Designing a minibinder against a Solanaceae RNase H type-1 domain-containing protein

The target is an RNase H type-1 domain-containing protein from Solanaceae.

Target sequence: MAMFMPNFNLQHDPISTTQNTTQYCHLRSTIEKRNSPFLVSWSFPPPGYVKINTDGSFMPKSGEAGYGVIARDDKGMWLGGFYGRLDTKSTSSLTPELWAIHEALRQVKHCNLKKVIIETDSNEALMLISRAKKVDANHPDHKVIEDCRILLSEVETCLIHTLRQGNNCADQLAKLGRKQSQNSVILDHPPPFMHQWLLADMSHIAYARYPKHAR

Starting binder sequence: MTKEERFEEFKRDTKEAFKRKIEKGVINPPGIFSEEEKQEAMKKYDFTEEEYEEAQYGLFYNR

Here is the predicted structure of the unmutated complex.
Amino acid sequence: MAMFMPNFNLQHDPISTTQNTTQYCHLRSTIEKRNSPFLVSWSFPPPGYVKINTDGSFMPKSGEAGYGVIARDDKGMWLGGFYGRLDTKSTSSLTPELWAIHEALRQVKHCNLKKVIIETDSNEALMLISRAKKVDANHPDHKVIEDCRILLSEVETCLIHTLRQGNNCADQLAKLGRKQSQNSVILDHPPPFMHQWLLADMSHIAYARYPKHAR
Amino acid sequence: MTKEERFEEFKRDTKEAFKRKIEKGVINPPGIFSEEEKQEAMKKYDFTEEEYEEAQYGLFYNR
Repeated sequence: MAMFMPNFNLQHDPISTTQNTTQYCHLRSTIEKRNSPFLVSWSFPPPGYVKINTDGSFMPKSGEAGYGVIARDDKGMWLGGFYGRLDTKSTSSLTPELWAIHEALRQVKHCNLKKVIIETDSNEALMLISRAKKVDANHPDHKVIEDCRILLSEVETCLIHTLRQGNNCADQLAKLGRKQSQNSVILDHPPPFMHQWLLADMSHIAYARYPKHAR
Repeated sequence: MTKEERFEEFKRDTKEAFKRKIEKGVINPPGIFSEEEKQEAMKKYDFTEEEYEEAQYGLFYNR
């Protein structure tokens, strides 16, 4: 755990240009629905914030699953990242999404980070963890959902939704996590295959999104 | 130019060149750090090999 962001010190400026994390995340979570294609890109967090992107990867035929997590500063510079494989076969894509968020929240708490935004492209995971959707006792992921709810209540961070096209770096790490055997691999520096994805996000490269109703 | 000025010019130009490749429809562009691009950058920005490696790494990660 202490290895996730080894060179990052929590540097709090009591005078922030952003009022607080909750107000920022509320403003950022509103998305207008569209019937035609539109452009999506990863966005920088506000000055002094850390953005943590999370993603899961799931192979329906085999049940194999993995997750990926990446932290970047307000200039899009790599602060840390990790990926892992889930030991048990998953029955849905939700499970690895939840575990990615769980591990991100654990790191935020362990490192006592402030001014953190966690992004997921799983609206279902967001609704469950934020308590916008109820969890029955028979939900296969009820334990990790409850753990995330508790962790989220213990940290000064918020969880927001992003569209998949704005979450490419985490997606690449999640796929790597699924395709190898270790439960957790902490990255000392960005791997070379990530360079193009990091550069794309830093350069505000936008990708077309085709709504399901665009015809 | 100072070393710092050459580094910043390299970073700016590299980001712009990458953006142009994407705008032309090259998804996941290969070889933006190829040996050919390394030699071109070393000549253009007057980098030693060590300076090029420092500049390239500095695009993504503070040491």

All structures and outcomes described here are computed predictions, and none has been measured in an experiment.

Step 1. The replacements K19R, I32Y and L59V are made together, and the variant comes out behind the starting design in the prediction. All three original side chains lie at the fringe of the interface: Lys19 near the target's Ser203 and Ile205, Ile32 near its Leu199, and Leu59 near its Met77 and Met202. The variant cannot be placed reliably on the target, and such light contacts do not explain why. The starting sequence remains the working design.

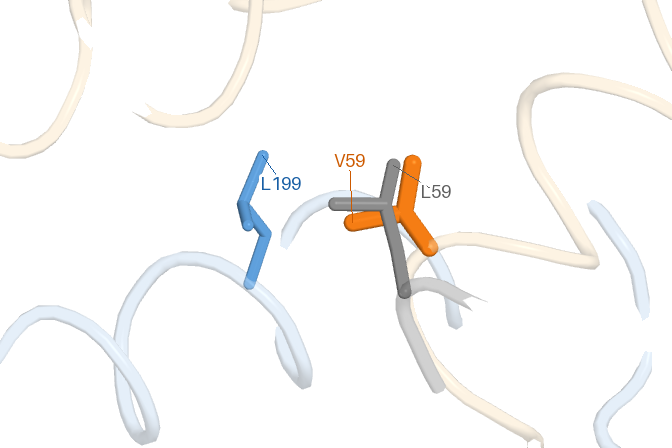
L59V beside target Leu199, with the old side chain in gray, the new one in orange and the target's residues in blue. In every panel, a dashed line is a polar contact in that particular model; the text counts only contacts that most of the models share.

Step 2. Combining K15Q, F60L and Y61D is predicted to be damaging. Binder Lys15 only grazes the target, but Phe60, in helix 3, rests against target His195, Leu198, Leu199 and Met202 and forms a backbone hydrogen bond with Trp78. Its neighbour Tyr61 lies against target Trp78, His189 and Pro190 and hydrogen-bonds to Asn7 and the backbone of Asp188. The variant has no dependable binding mode, perhaps because it removes a ring and adds a charge at a largely nonpolar surface. It is set aside.

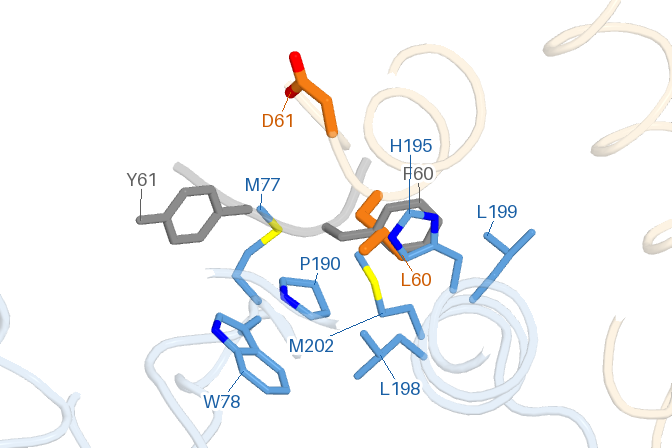
F60L and Y61D among target Trp78, Pro190, His195, Leu198 and Leu199.

Step 3. With G58V, F60M, Y61S and N62W, predicted affinity is lower. Binder Gly58 and Asn62, which only brush target Met77, gain bulk, while the rings at positions 60 and 61 give way to a flexible chain and a small polar group. The binder's placement becomes uncertain. Lost nonpolar contact is a plausible cause, though the four effects cannot be separated, and none of the replacements is kept.

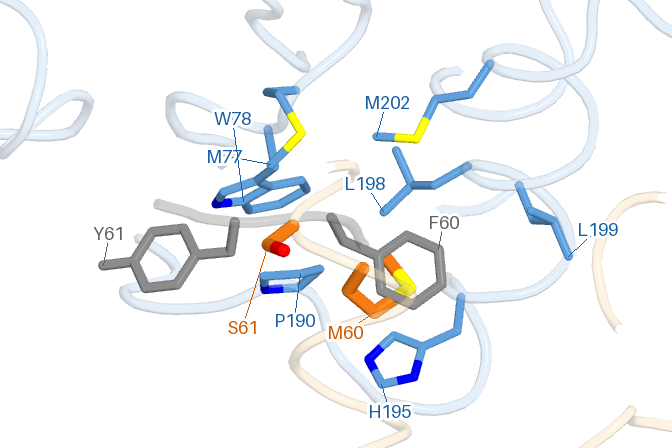
F60M and Y61S with target Trp78, Pro190, His195, Leu198 and Leu199.

Step 4. F18M alone is expected to hurt. In the working design, Phe18 projects from helix 1 onto Gln196, Leu199 and Ala200 of a target helix. Methionine is also hydrophobic, yet no trustworthy complex emerges, which suggests that the site favors a broad, rigid ring over a flexible chain. Phe18 stays.

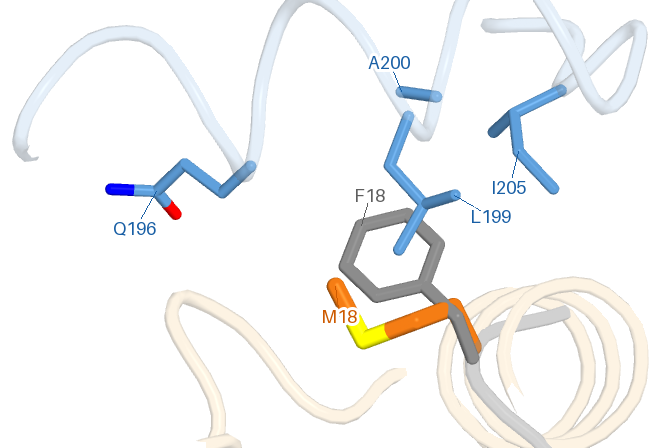
F18M, overlaid on the earlier design's pose, near target Gln196, Leu199, Ala200 and Ile205.

Step 5. Y61V makes the modelled interaction much stronger. Valine keeps the contacts with target Trp78 and Pro190, while giving up tyrosine's contact with His189 and its hydrogen bonds to Asn7 and Asp188. Elsewhere, the backbone of binder Pro29 gains a hydrogen bond to target Gln196, binder Ile32 meets target His195, and binder Asn62 hydrogen-bonds to target Asp73. A compact nonpolar side chain may let the whole binder settle more closely, outweighing the bonds it loses. Val61 enters the working design.

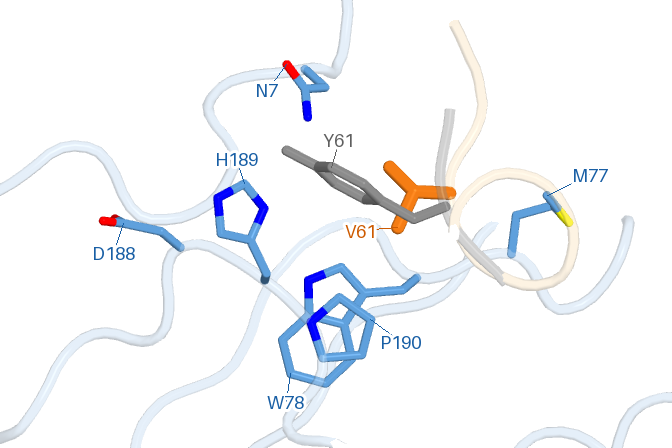
Y61V with target Asn7, Met77, Trp78, Asp188, His189 and Pro190.

Step 6. G31P is predicted to be advantageous and is carried forward. This binder loop position only skims target Gln196 with either residue, and the hydrogen bond from binder Pro29 to Gln196 disappears, so the contacts do not account for the gain. One possibility is that proline, which allows far fewer backbone conformations than glycine, steadies the loop.

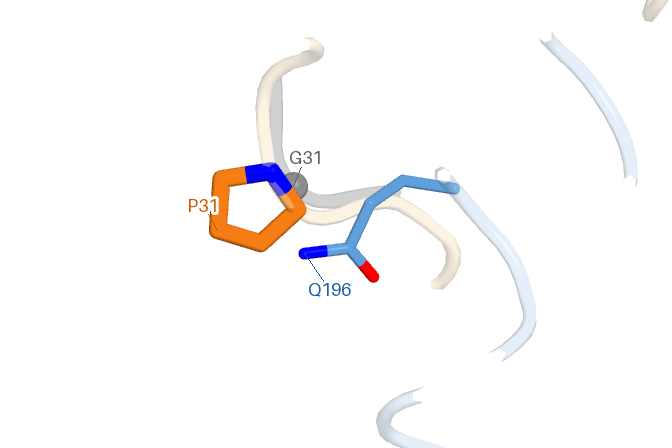
G31P next to target Gln196.

Step 7. T14N, P31K and F60L together fall far behind the working design in the prediction. Binder Thr14 and Pro31 have only marginal contact with target Leu199 and Gln196, respectively, whereas Phe60 is seated firmly against the target helix. The variant finds no reliable position and is dropped. Losing the ring, the loop proline or both could be responsible, and a role for T14N cannot be excluded.

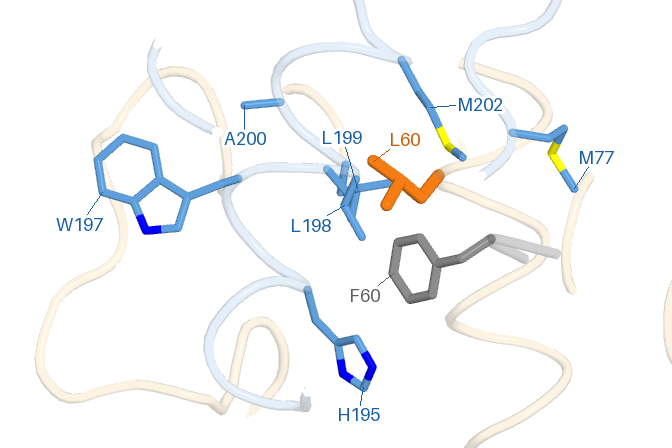
F60L, overlaid on the earlier design's pose, with target Met77, His195, Leu198, Leu199 and Met202.

Step 8. The set F18Y, I22L, P29D and G58P is predicted to be severely damaging and is discarded. Beforehand, binder Phe18 lies on the target helix, Ile22 meets target Ile205, and Pro29 nestles against target Gln196, Trp197 and Ala200. Afterwards the complex is too uncertain to read. Aspartate may be a poor substitute for proline's nonpolar ring, and a proline at position 58 may distort helix 3, but neither idea is tested alone.

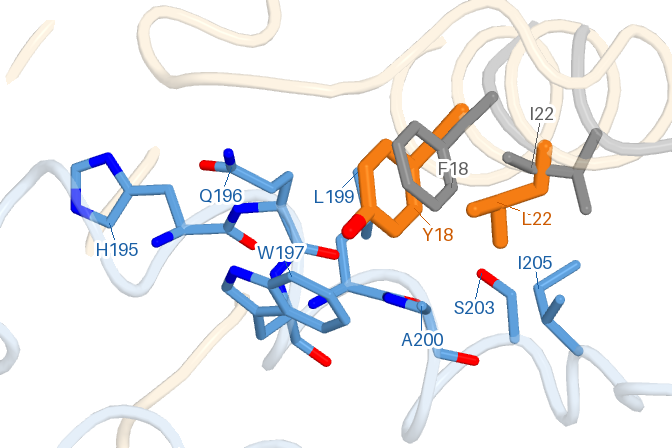
F18Y and I22L, overlaid on the earlier design's pose, near target Gln196, Leu199, Ala200 and Ile205.

Step 9. After F7K, I22R and F60L, predicted affinity is much lower. Binder position 7 makes no lasting contact either way. Arg22 trades the contact with target Ile205 for one with His204 and a hydrogen bond to the Ser203 backbone. Binder Leu60 still reaches target His195, Leu198 and Leu199, but loses Met202 and the backbone bond to Trp78. The binder shifts, and its Asn28 and Pro29 lose contacts with the target helix. New contacts made by its Phe18 and Ile32 apparently do not compensate, and the working design is unchanged.

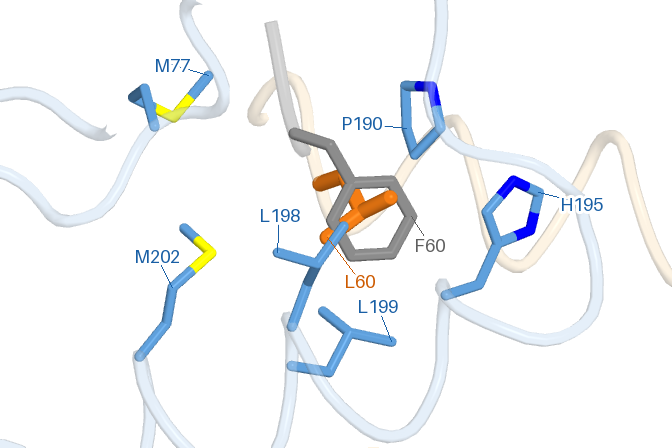
F60L amid target Met77, Pro190, His195, Leu198, Leu199 and Met202.

Step 10. I32F, F33E, E35P and N62D leave the modelled interaction far weaker. Binder Ile32 lies against target His195, Gln196 and Leu199, but the larger Phe32 only grazes His195. Glu33 loses the contact that Phe33 has with that histidine, position 35 stays clear of the target, and binder Asn28 and Pro29 again lose contacts. Where binder Asn62 offers a hydrogen bond to target Asp73, Asp62 brings a like charge close. Repulsion and a loosened loop may both contribute, and the set is not adopted.

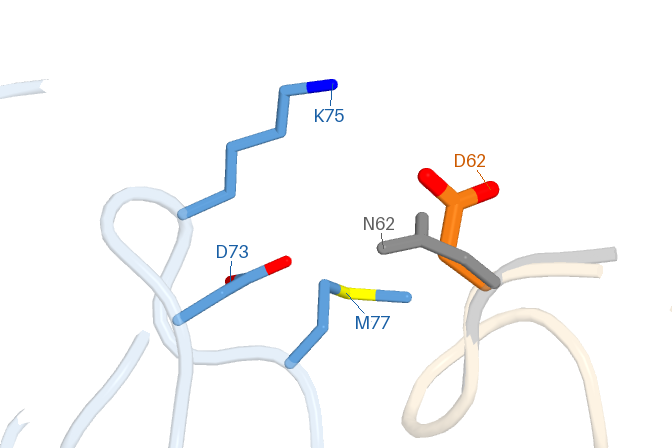
N62D with target Asp73, Lys75 and Met77.

Step 11. F7M, I22V, I32V and F33H come out ahead in the prediction, and all four join the working design. Binder Val22 retains the contact with target Ile205, and Val32 keeps target His195 and Leu199 while releasing Gln196. Neither Met7 nor His33 in the binder holds a steady contact, but Pro29 regains its backbone hydrogen bond to target Gln196. Smaller side chains may help the loop fit, although no single replacement can be credited.

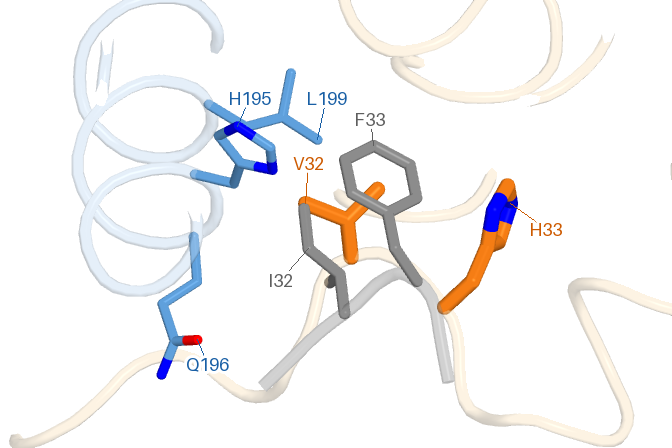
I32V and F33H near target His195, Gln196 and Leu199.

Step 12. Introducing K19L, V26F and F60W is expected to hurt considerably. Binder Leu19 meets target Ser203 just as lysine does, while Phe26 loses valine's contact with target Tyr207. Binder Trp60 preserves phenylalanine's interactions and also reaches target Pro190, and binder Lys15 and Val32 add contacts too. The cost may lie in the loss at Tyr207 or in accommodating the larger ring. More contacts need not mean a better prediction, and the variant is left behind.

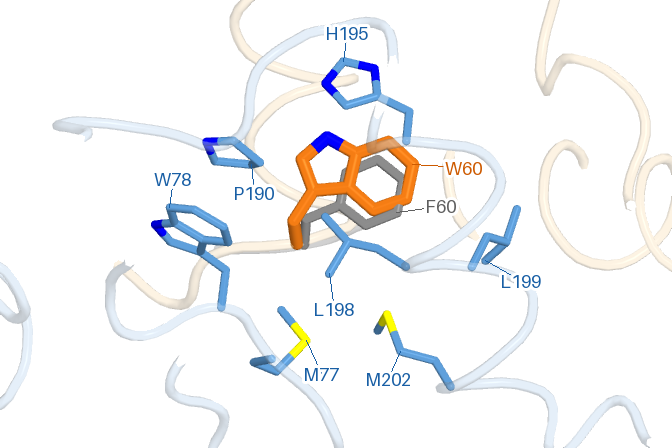
F60W with target Trp78, Pro190, His195, Leu198 and Leu199.

Step 13. F60D on its own sharply lowers predicted affinity. The ring that covers target His195, Leu198 and Leu199 becomes a short, charged side chain, and the binder no longer has a well-defined seat. Burying a carboxylate against leucines is generally costly, and the result supports the inference that this position needs nonpolar bulk. Phe60 is retained.

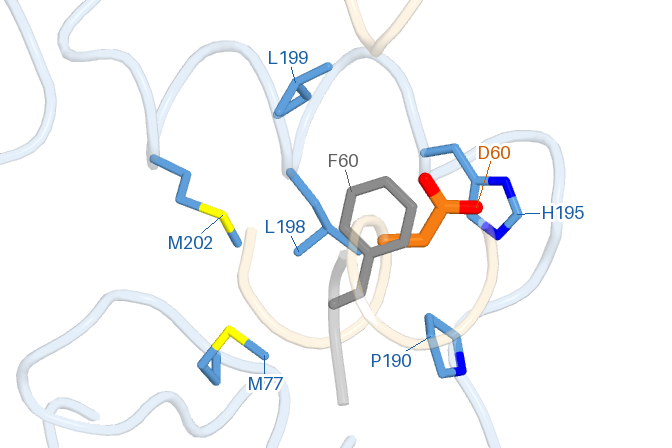
F60D, overlaid on the earlier design's pose, among target Pro190, His195, Leu198, Leu199 and Met202.

Step 14. As a single replacement, F18Y is predicted to be highly damaging. Binder Tyr18 keeps the contacts with target Leu199 and Ala200 and adds a hydrogen bond to the backbone of Gln196, while binder Gln56 loses its contact with target His195. Satisfying the hydroxyl may disturb the fit nearby, but these small changes do not readily explain so large an effect. The working design stands.

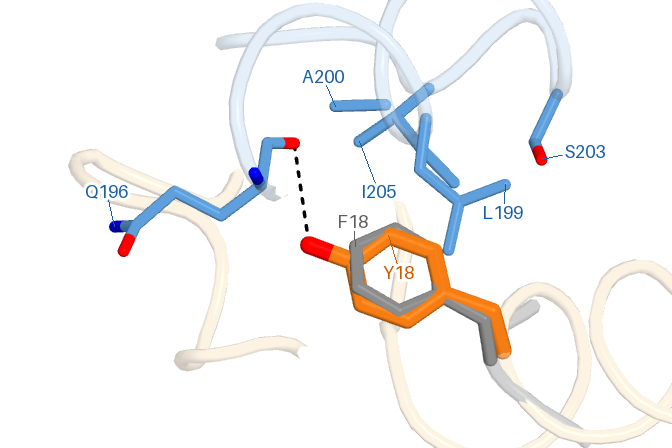
F18Y beside target Gln196, Leu199, Ala200, Ser203 and Ile205.

Step 15. With E9D, F18Y and Q56V together, the modelled interaction gets stronger, and all three are kept. Binder Tyr18 now lies against target Leu199, Ala200 and Ile205, without the bond to Gln196. Binder Val56 maintains the contact with target His195, and Asp9 has no steady partner on the target. The gain comes even though binder Asn28 leaves target Trp197 and binder Asn62 loses its bond to target Asp73. Comparison with step 14 shows that tyrosine's outcome depends on its companions; Val56, being at the interface, is the likelier influence, but it is not isolated from Asp9.

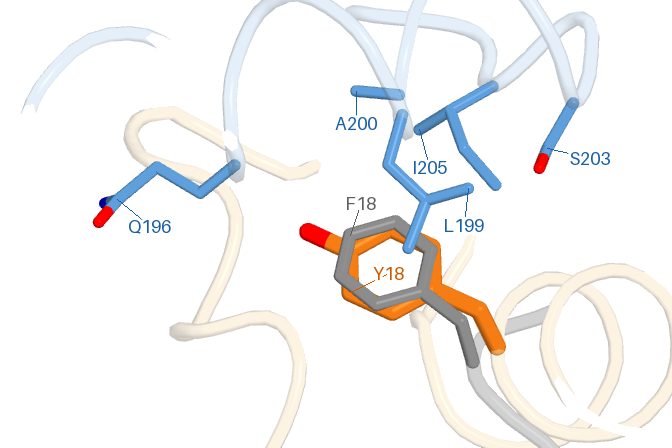
F18Y with target Gln196, Leu199, Ala200, Ser203 and Ile205.

Step 16. Y57R comes out behind in the prediction. Binder Tyr57, in helix 3, both leans on target His189 and hydrogen-bonds to it, whereas arginine forms no lasting contact. A ring carrying a hydroxyl seems to suit this histidine better than a long, flexible cation, so Tyr57 stays.

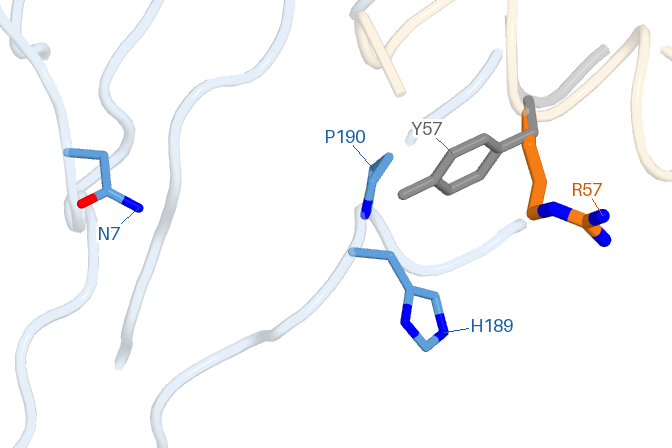
Y57R near target Asn7, His189 and Pro190.

The best design overall is the one from step 15, which is predicted to be far ahead of the start and has a confidently modelled interface. It carries F7M, E9D, F18Y, I22V, G31P, I32V, F33H, Q56V and Y61V.

Final binder sequence: MTKEERMEDFKRDTKEAYKRKVEKGVINPPPVHSEEEKQEAMKKYDFTEEEYEEAVYGLFVNR

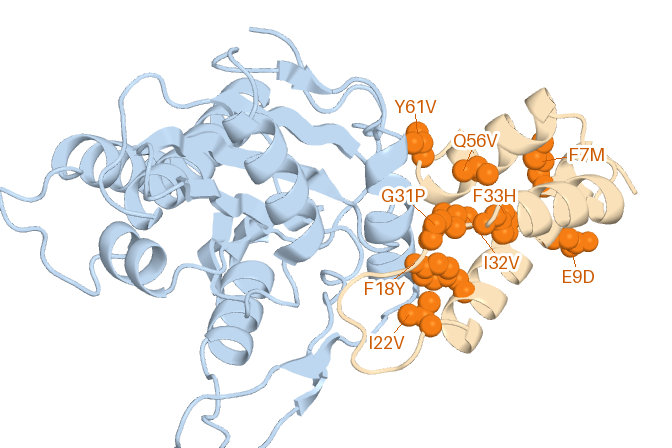
The final complex, with the target in pale blue, the binder in pale orange and the side chains that differ from the start as orange spheres.

The predictions favor a binder that covers the target helix around His195 to Ala200 with well-sized, mostly nonpolar side chains. Binder position 60 does best as phenylalanine, set against target His195, Leu198 and Leu199 with its backbone bonded to Trp78. Binder position 18 favors an aromatic ring, with tyrosine coming out ahead only alongside Val56 and Asp9. Position 61 favors compact valine against target Trp78 and Pro190, and position 57 favors tyrosine at target His189.

In the binder's loop, the favored pattern is small and nonpolar: Val22 at target Ile205, Val26 at target Tyr207, Pro29 and Val32 along the target helix, and proline at position 31. The predictions argue against aspartate at 60, methionine at 18 and arginine at 57. Less certainly, because they appear only in combinations, they also disfavor other hydrophobic residues at 60, bulky rings at 26 or 32, and acidic residues at 29, 61 or 62.